The target was a DUF5615 domain-containing protein, with the sequence: MKALCDVHIAFKVVYFLQKNGIETKHVNELPNGCFTADPEICDFADQGDYVMITKDADFLDSFLLQKSPRKLLKINLGNITTSRLIAILEENIDYLKSFFETNEGCIEIYSDRIFAYKPN

The starting minibinder had the sequence: QIKEIIEEFFKKLRSLKKDKLRVVDVINSPESIEEIQKALYLRLVRAIYKRFLERLREALRAA

In silico complex, binder last:
């Protein structure tokens, strides 16, 4: 599993994922940084087989309508702390790895539940 | 141009299958897979409608 974190995901999350053996990049590391257009981010993720990690519904809409990015982790946690996000990821890290190693699809994380779905 | 946008919208809705996306797993939710599947279908319809409105708005500005 490889991961690409969008601009709104703290670098602390990137370091956590790397510590767990997940090759992880942040959108700020791309040539145009935080000004990288959404289609360009999706193309980079798909070309490199990255799981796009985002809070932004526009990436979810793109997945739903265009099946790009092919692998999406959508964070629906509102205004929680970065430490709380990391704790939730840590609890589920083996499931996330297993799903994205064998599937193209989307996982949505809520405070009290997780959904996983894929194209038929 | 506007006519084409409207035609594409209705074509997309008519061809949309309720099982285009399949729920694989639900963790810690009291909702059934069927309930989540219905919610996912509605989200897809809303995304199609949102894209249609965006395209229509852009076409009207160009006119």
């Amino acid at each position: 599993m490889k991961a690409l974190c969008d601009v709104h995901i703290a670098f602390k999350v990137v370091y956590f994922l790397q510590k767990n053996g997940i090759e992880t990049k942040h959108v700020n590391e791309l040539p145009n940084g935080c000004f990288t257009a959404d289609p360009e981010i999706c193309d980079f993720a798909d070309q490199g087989d990255y799981v796009m990690i985002t809070k932004d519904a526009d990436f979810l809409d793109s997945f739903l309508l265009q099946k790009s990015p092919r692998k999406l982790l959508k964070i629906n946690l509102g205004n929680i702390t970065t430490s709380r996000l990391i704790a939730i990821l840590e609890e589920n890290i083996d499931y996330l790895k297993s799903f994205f190693e064998t599937n193209e699809g989307c996982i949505e994380i809520y405070s009290d539940r997780i959904f996983a779905y894929k194209p038929n | 141009q506007i006519k084409e946008i409207i035609e594409e919208f209705f074509k997309k809705l008519r061809s949309l299958k309720k099982d285009k996306l399949r729920v694989v797993d639900v963790i810690n939710s009291p909702e059934s897979i069927e309930e989540i599947q219905k919610a996912l279908y509605l989200r897809l319809v809303r995304a199609i409608y949102k894209r249609f409105l965006e395209r229509l708005r852009e076409a009207l500005r160009a006119a």

All structures and outcomes described here were computational predictions, not laboratory measurements.

In this binder, V to E at position 24 was predicted to reduce binding sharply. V24, in the binder's strand, had hydrogen-bonded through its backbone to target A116 and rested against target K118. The variant could not be placed reliably on the target. Although glutamate might have paired with the lysine, the site appeared to prefer a nonpolar, strand-favoring residue. The starting design remained the parent.

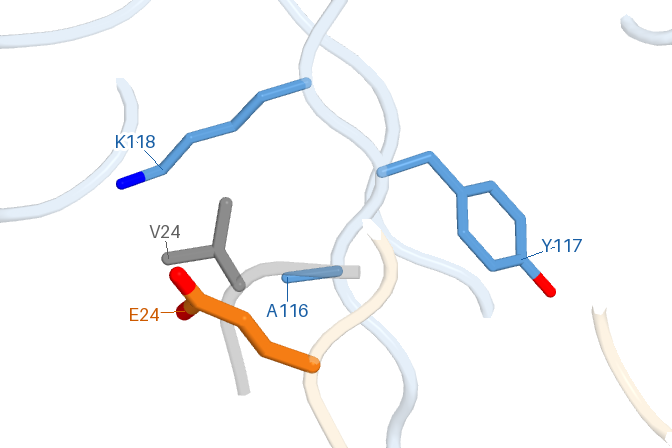
V to E at binder position 24 beside target A116, Y117 and K118, with the old side chain gray, the new one orange and target residues blue. Each close-up shows one of several predicted models, with close polar atoms joined by dashes; some don't hold up in repeat predictions, and the text doesn't count them.

For the variant with D to L at position 25, predicted binding deteriorated. Binder D25 had paired with the backbone of target A116 while touching and hydrogen-bonding to target Y95. No dependable binding mode emerged with leucine, possibly because its side chain could not supply the bond to the tyrosine. Aspartate was retained.

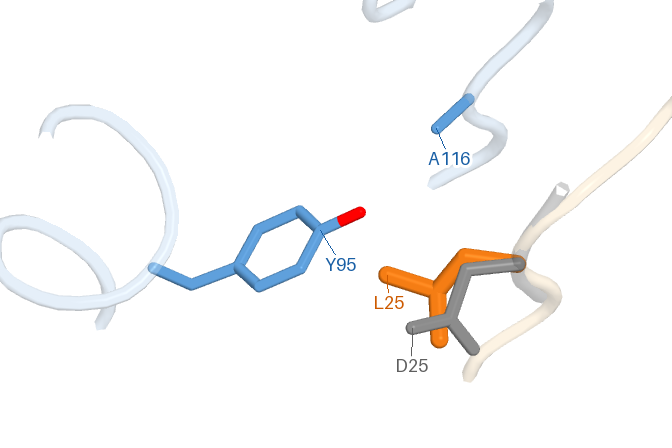
D to L at binder position 25, with target Y95 and A116.

R to E at position 22 was modelled as a neutral substitution for binding. It removed a positive charge near target K118 and preserved the strand's backbone pairing with that residue. However, its contacts with target N120 disappeared, as did those of binder D19 with target N120 and binder L21 with target P119. These losses may have offset the better charge match, and the parent was unchanged.

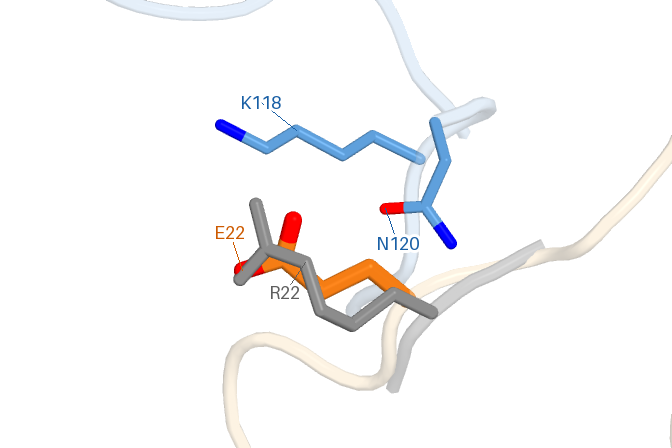
R to E at binder position 22, with target K118 and N120.

Predicted affinity with L to I at position 40 was essentially unaltered. From the binder's second helix, leucine had contacted target Y117, whereas isoleucine reached both F115 and Y117. This aromatic surface seemed to accept either aliphatic shape, and the substitution was not adopted.

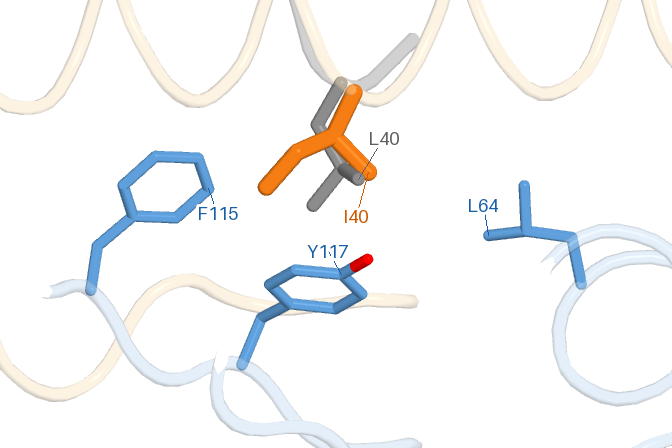
L to I at binder position 40, with target L64, F115 and Y117.

With L to T at position 44, computed affinity rose above that of the parent. Leucine in the second helix had sat against target L64, while threonine only grazed L64 and L65. Elsewhere, binder L21 gained contact with target F63 and K67, and binder K12 bonded to the backbone of target L65, although binder D19 and R43 lost their respective links to target N120 and E108. The smaller side chain may have let the binder settle differently. This variant became the parent.

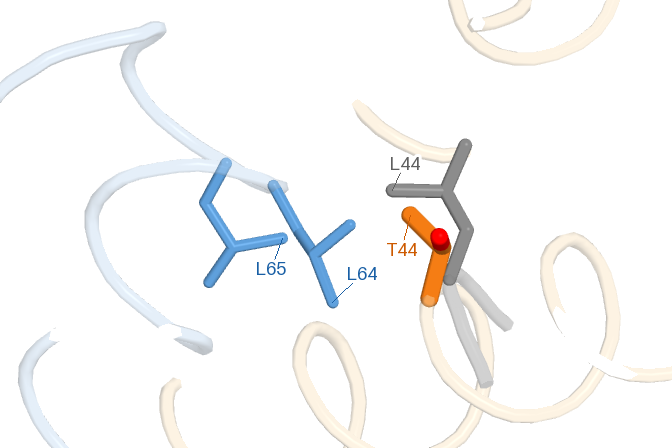
L to T at binder position 44, with target L64 and L65.

Against the new parent, the computed effect of K to A at position 12 was positive for binding. Lysine in the first helix had donated a hydrogen bond to the backbone of target L65, whereas alanine made no persistent target contact. The contacts therefore did not explain the gain, though alanine's preference for helices may have contributed. The substitution was carried forward with T44.

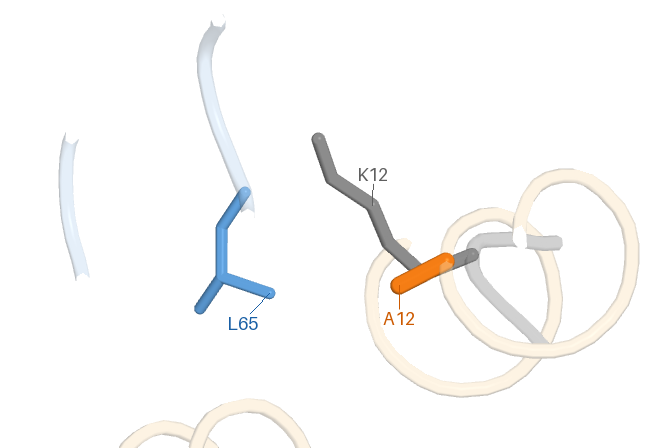
K to A at binder position 12, with target L65.

In this background, R to A at position 51 greatly reduced predicted binding. The arginine had extended from the second helix across target L65 and Q66, but alanine scarcely reached L65. No salt bridge had been involved, suggesting that the long side chain mattered for the surface it covered on the target helix. R51 was retained.

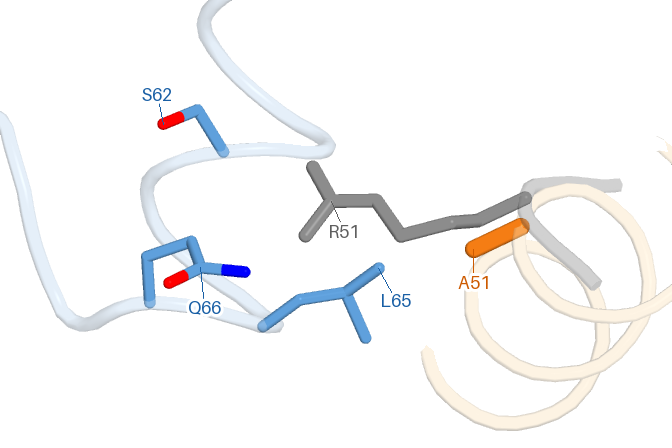
R to A at binder position 51, with target S62, L65 and Q66.

For the variant combining I to F at position 27, E to V at position 31 and R to I at position 43, modelled binding deteriorated severely. Binder F27 preserved the contacts with target Y95 and I114, including the backbone pairing, while loop residue 31 lost a marginal contact with target F115. Binder R43 had lain against target L60 and L64 and formed a salt bridge with D61; isoleucine merely brushed L64. The loss could not be assigned to any one substitution, and all were discarded.

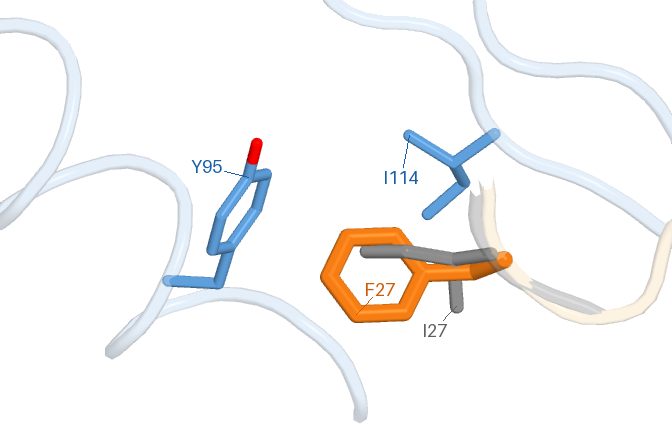
I to F at binder position 27, with target Y95 and I114.

I to V at position 48 amounted to a neutral change in predicted binding. Both side chains met target L65 from the second helix, so the extra carbon of isoleucine appeared dispensable for this hydrophobic contact. The parent kept I48.

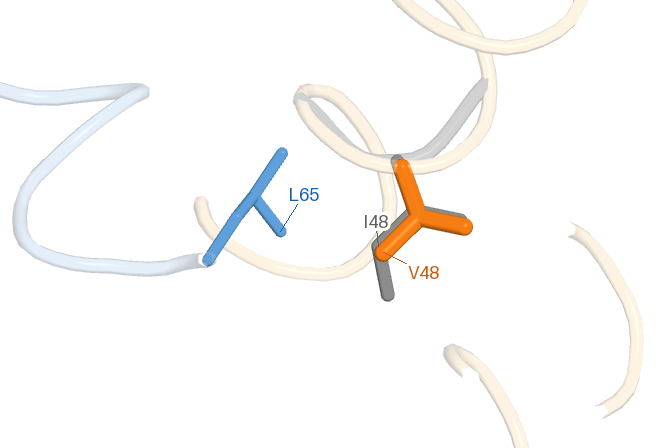
I to V at binder position 48, with target L65.

Computed affinity with K to M at position 20, I to V at position 36 and R to E at position 43 was about the same as the parent's. Binder M20 formed a backbone hydrogen bond to target N120, and binder V36 maintained contact with target F115. Binder E43 gave up the arginine's packing and salt bridge, placing a negative charge beside target D61. Either the effects cancelled or R43 contributed less than its contacts implied. None was carried forward.

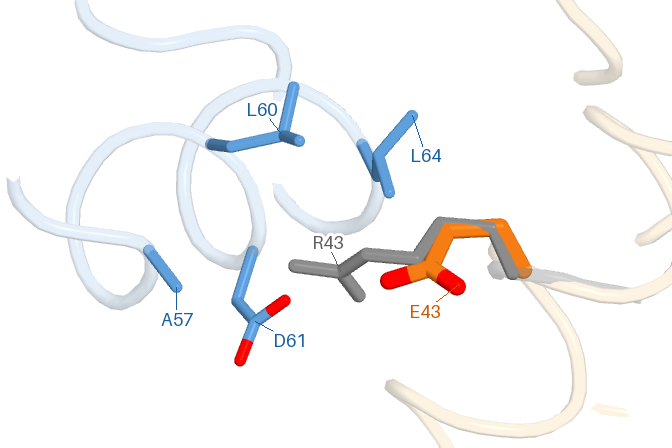
R to E at binder position 43, with target A57, L60, D61 and L64.

With S to G at position 29, expected affinity fell below that of the parent. Serine, in the loop following the strand, had nestled against target R113 and F115, whereas glycine made only glancing contact with D112 and R113. Binder V23 also lost contact with target Y117. Reduced packing and a more flexible loop may have outweighed a new salt bridge between binder E31 and target R113. Serine stayed.

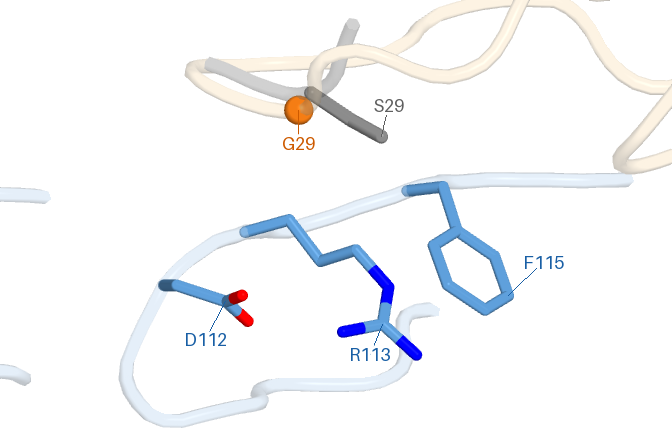
S to G at binder position 29, with target D112, R113 and F115.

Relative to the parent, the computed effect of I to K at position 27 was negative for binding. Lysine kept the backbone bond to target I114 and the contact with Y95, but no longer packed against I114. Binder L21 gained contact with target L64 without making up the difference. A branched hydrophobic residue seemed better suited to this end of the strand than a flexible, charged one, and I27 was retained.

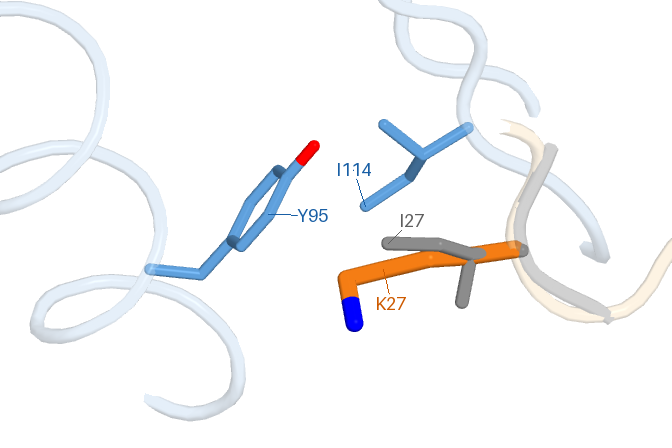
I to K at binder position 27, with target Y95 and I114.

Together, K to D at position 20, L to V at position 21 and R to A at position 43 boosted predicted binding. Where lysine had only skimmed target P119 and N120, binder D20 formed a salt bridge with target K67 and paired with the N120 backbone. Binder V21 still touched target K67 but exchanged F63 and P119 for L64 and Y117. Binder A43 lost the salt bridge to target D61 and most of the arginine's packing, while binder D19, V24 and L40 gained contacts with target N120, Y117 and L64, respectively. Better anchoring around the start of the strand was a plausible cause, although no substitution was tested alone. The combination became the parent.

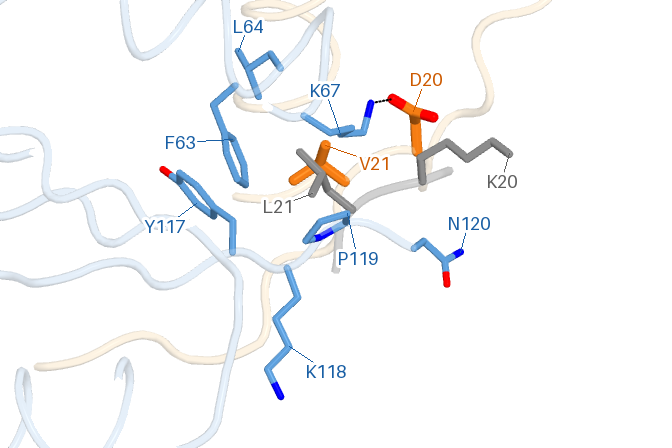
L to V at binder position 21 and K to D at position 20, with target F63, L64, K67 and Y117 through N120.

For the variant with V to D at position 26, computed binding worsened greatly. Valine had pressed against target F115, whereas aspartate hardly engaged I114 or F115. Contacts shifted along the strand, with binder V21 leaving target L64 and K67 and binder V23 leaving target Y117. A charged residue with low strand propensity was probably a poor match for this nonpolar surface. The substitution was rejected.

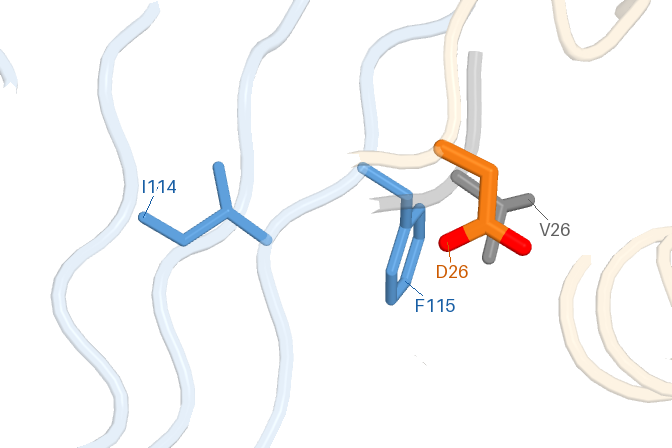
V to D at binder position 26, with target I114 and F115.

The combination of D to E at position 20, V to A at position 21 and V to T at position 23 was a major downgrade to predicted binding. In the parent, D20 had engaged target K67 and N120, V21 had touched target L64, K67 and Y117, and V23 had also met target Y117. The variant yielded no trustworthy placement, so its contacts were unknown. Loss of hydrophobic bulk around the tyrosine was one possible cause, but the substitutions could not be separated. The parent was kept.

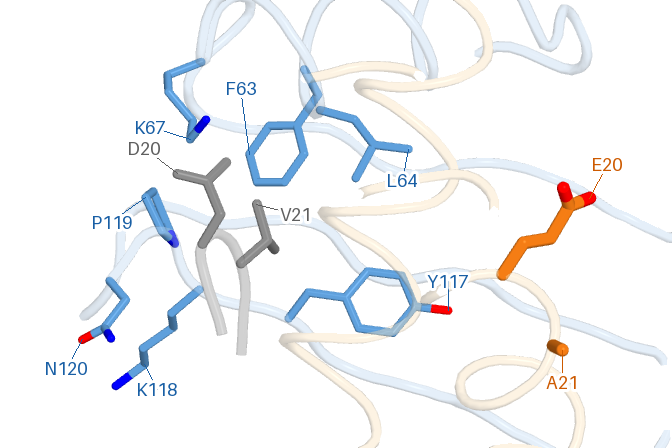
V to A at binder position 21 and D to E at position 20, superimposed on the parent's pose, with target F63, L64, K67 and Y117 through N120.

Modelled affinity with R to A at position 22 was compromised. Backbone pairing with target K118 survived, but contact with N120 did not. Binder D19 also lost a hydrogen bond to target N120, and binder V21 withdrew from target L64 and K67. Since glutamate had been tolerated here in an earlier background, side-chain length may have mattered more than positive charge. R22 remained.

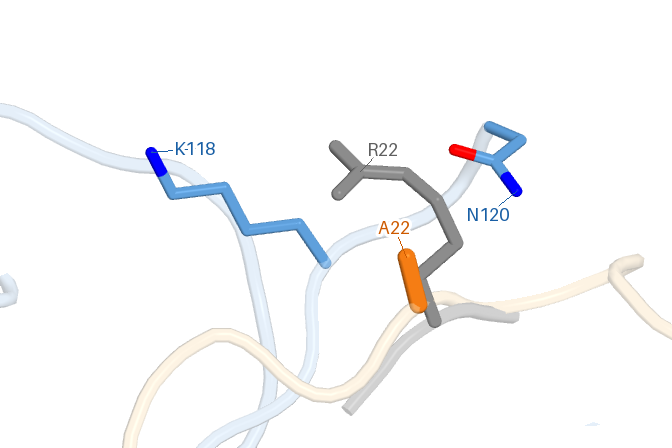
R to A at binder position 22, with target K118 and N120.

With V to F at position 21, predicted affinity sank below that of the parent. Phenylalanine added target F63 and P119 to the valine's contacts, and further contacts appeared elsewhere. However, binder D20 lost its salt bridge to target K67, binder D19 a hydrogen bond to target N120, and binder V23 its contact with target Y117. The bulky ring may have displaced its neighbors from more useful interactions, and it was not kept.

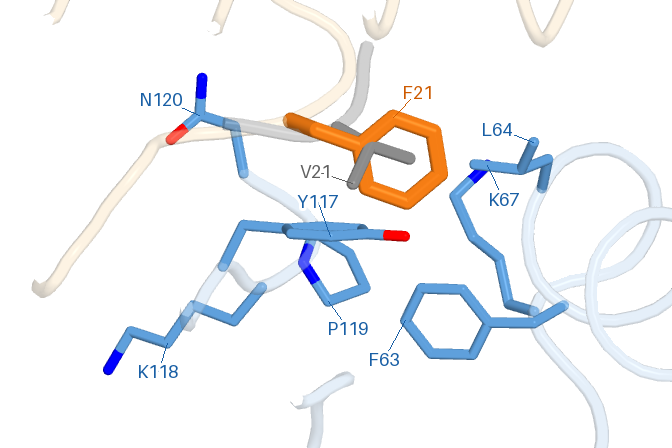
V to F at binder position 21, with target F63, L64, K67 and Y117 through N120.

The best design overall carried K to A at position 12, K to D at position 20, L to V at position 21, R to A at position 43 and L to T at position 44. It was predicted to bind far better than the starting design, and its interface was modelled with confidence.

Its sequence was: QIKEIIEEFFKALRSLKKDDVRVVDVINSPESIEEIQKALYLATVRAIYKRFLERLREALRAA

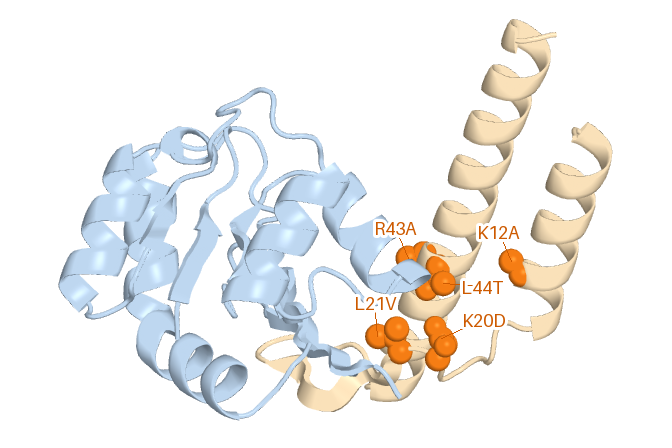
The whole final complex, with the target pale blue, the binder pale orange and side chains differing from the starting design shown as orange spheres.

Overall, the predictions favored a binder strand that paired with the backbone of target I114, A116 and K118 and covered the adjacent side chains with branched hydrophobic residues. Valines at binder positions 21, 23 and 24 surrounded target Y117, binder V26 met target F115, and binder I27 met target Y95 and I114. The favored polar residues were an aspartate at 25 for target Y95, a long side chain at 22 near target N120, and serine rather than glycine at 29. An aspartate at 20 complemented target K67, although it was only assessed alongside other substitutions.

In the second helix, the predictions favored aliphatic residues at 36, 40 and 48 against target F115, Y117 and L65, with room for conservative exchanges. They also favored threonine over leucine at 44 and the reach of arginine at 51. Binder K50 paired with target D58 and D61 but was never varied, while the lysine at 12 and the arginine at 43 appeared dispensable. The changes to avoid, on these predictions, were acidic residues at 24 or 26, lysine at 27, leucine at 25, a bulky ring at 21, and truncation to alanine at 22 or 51.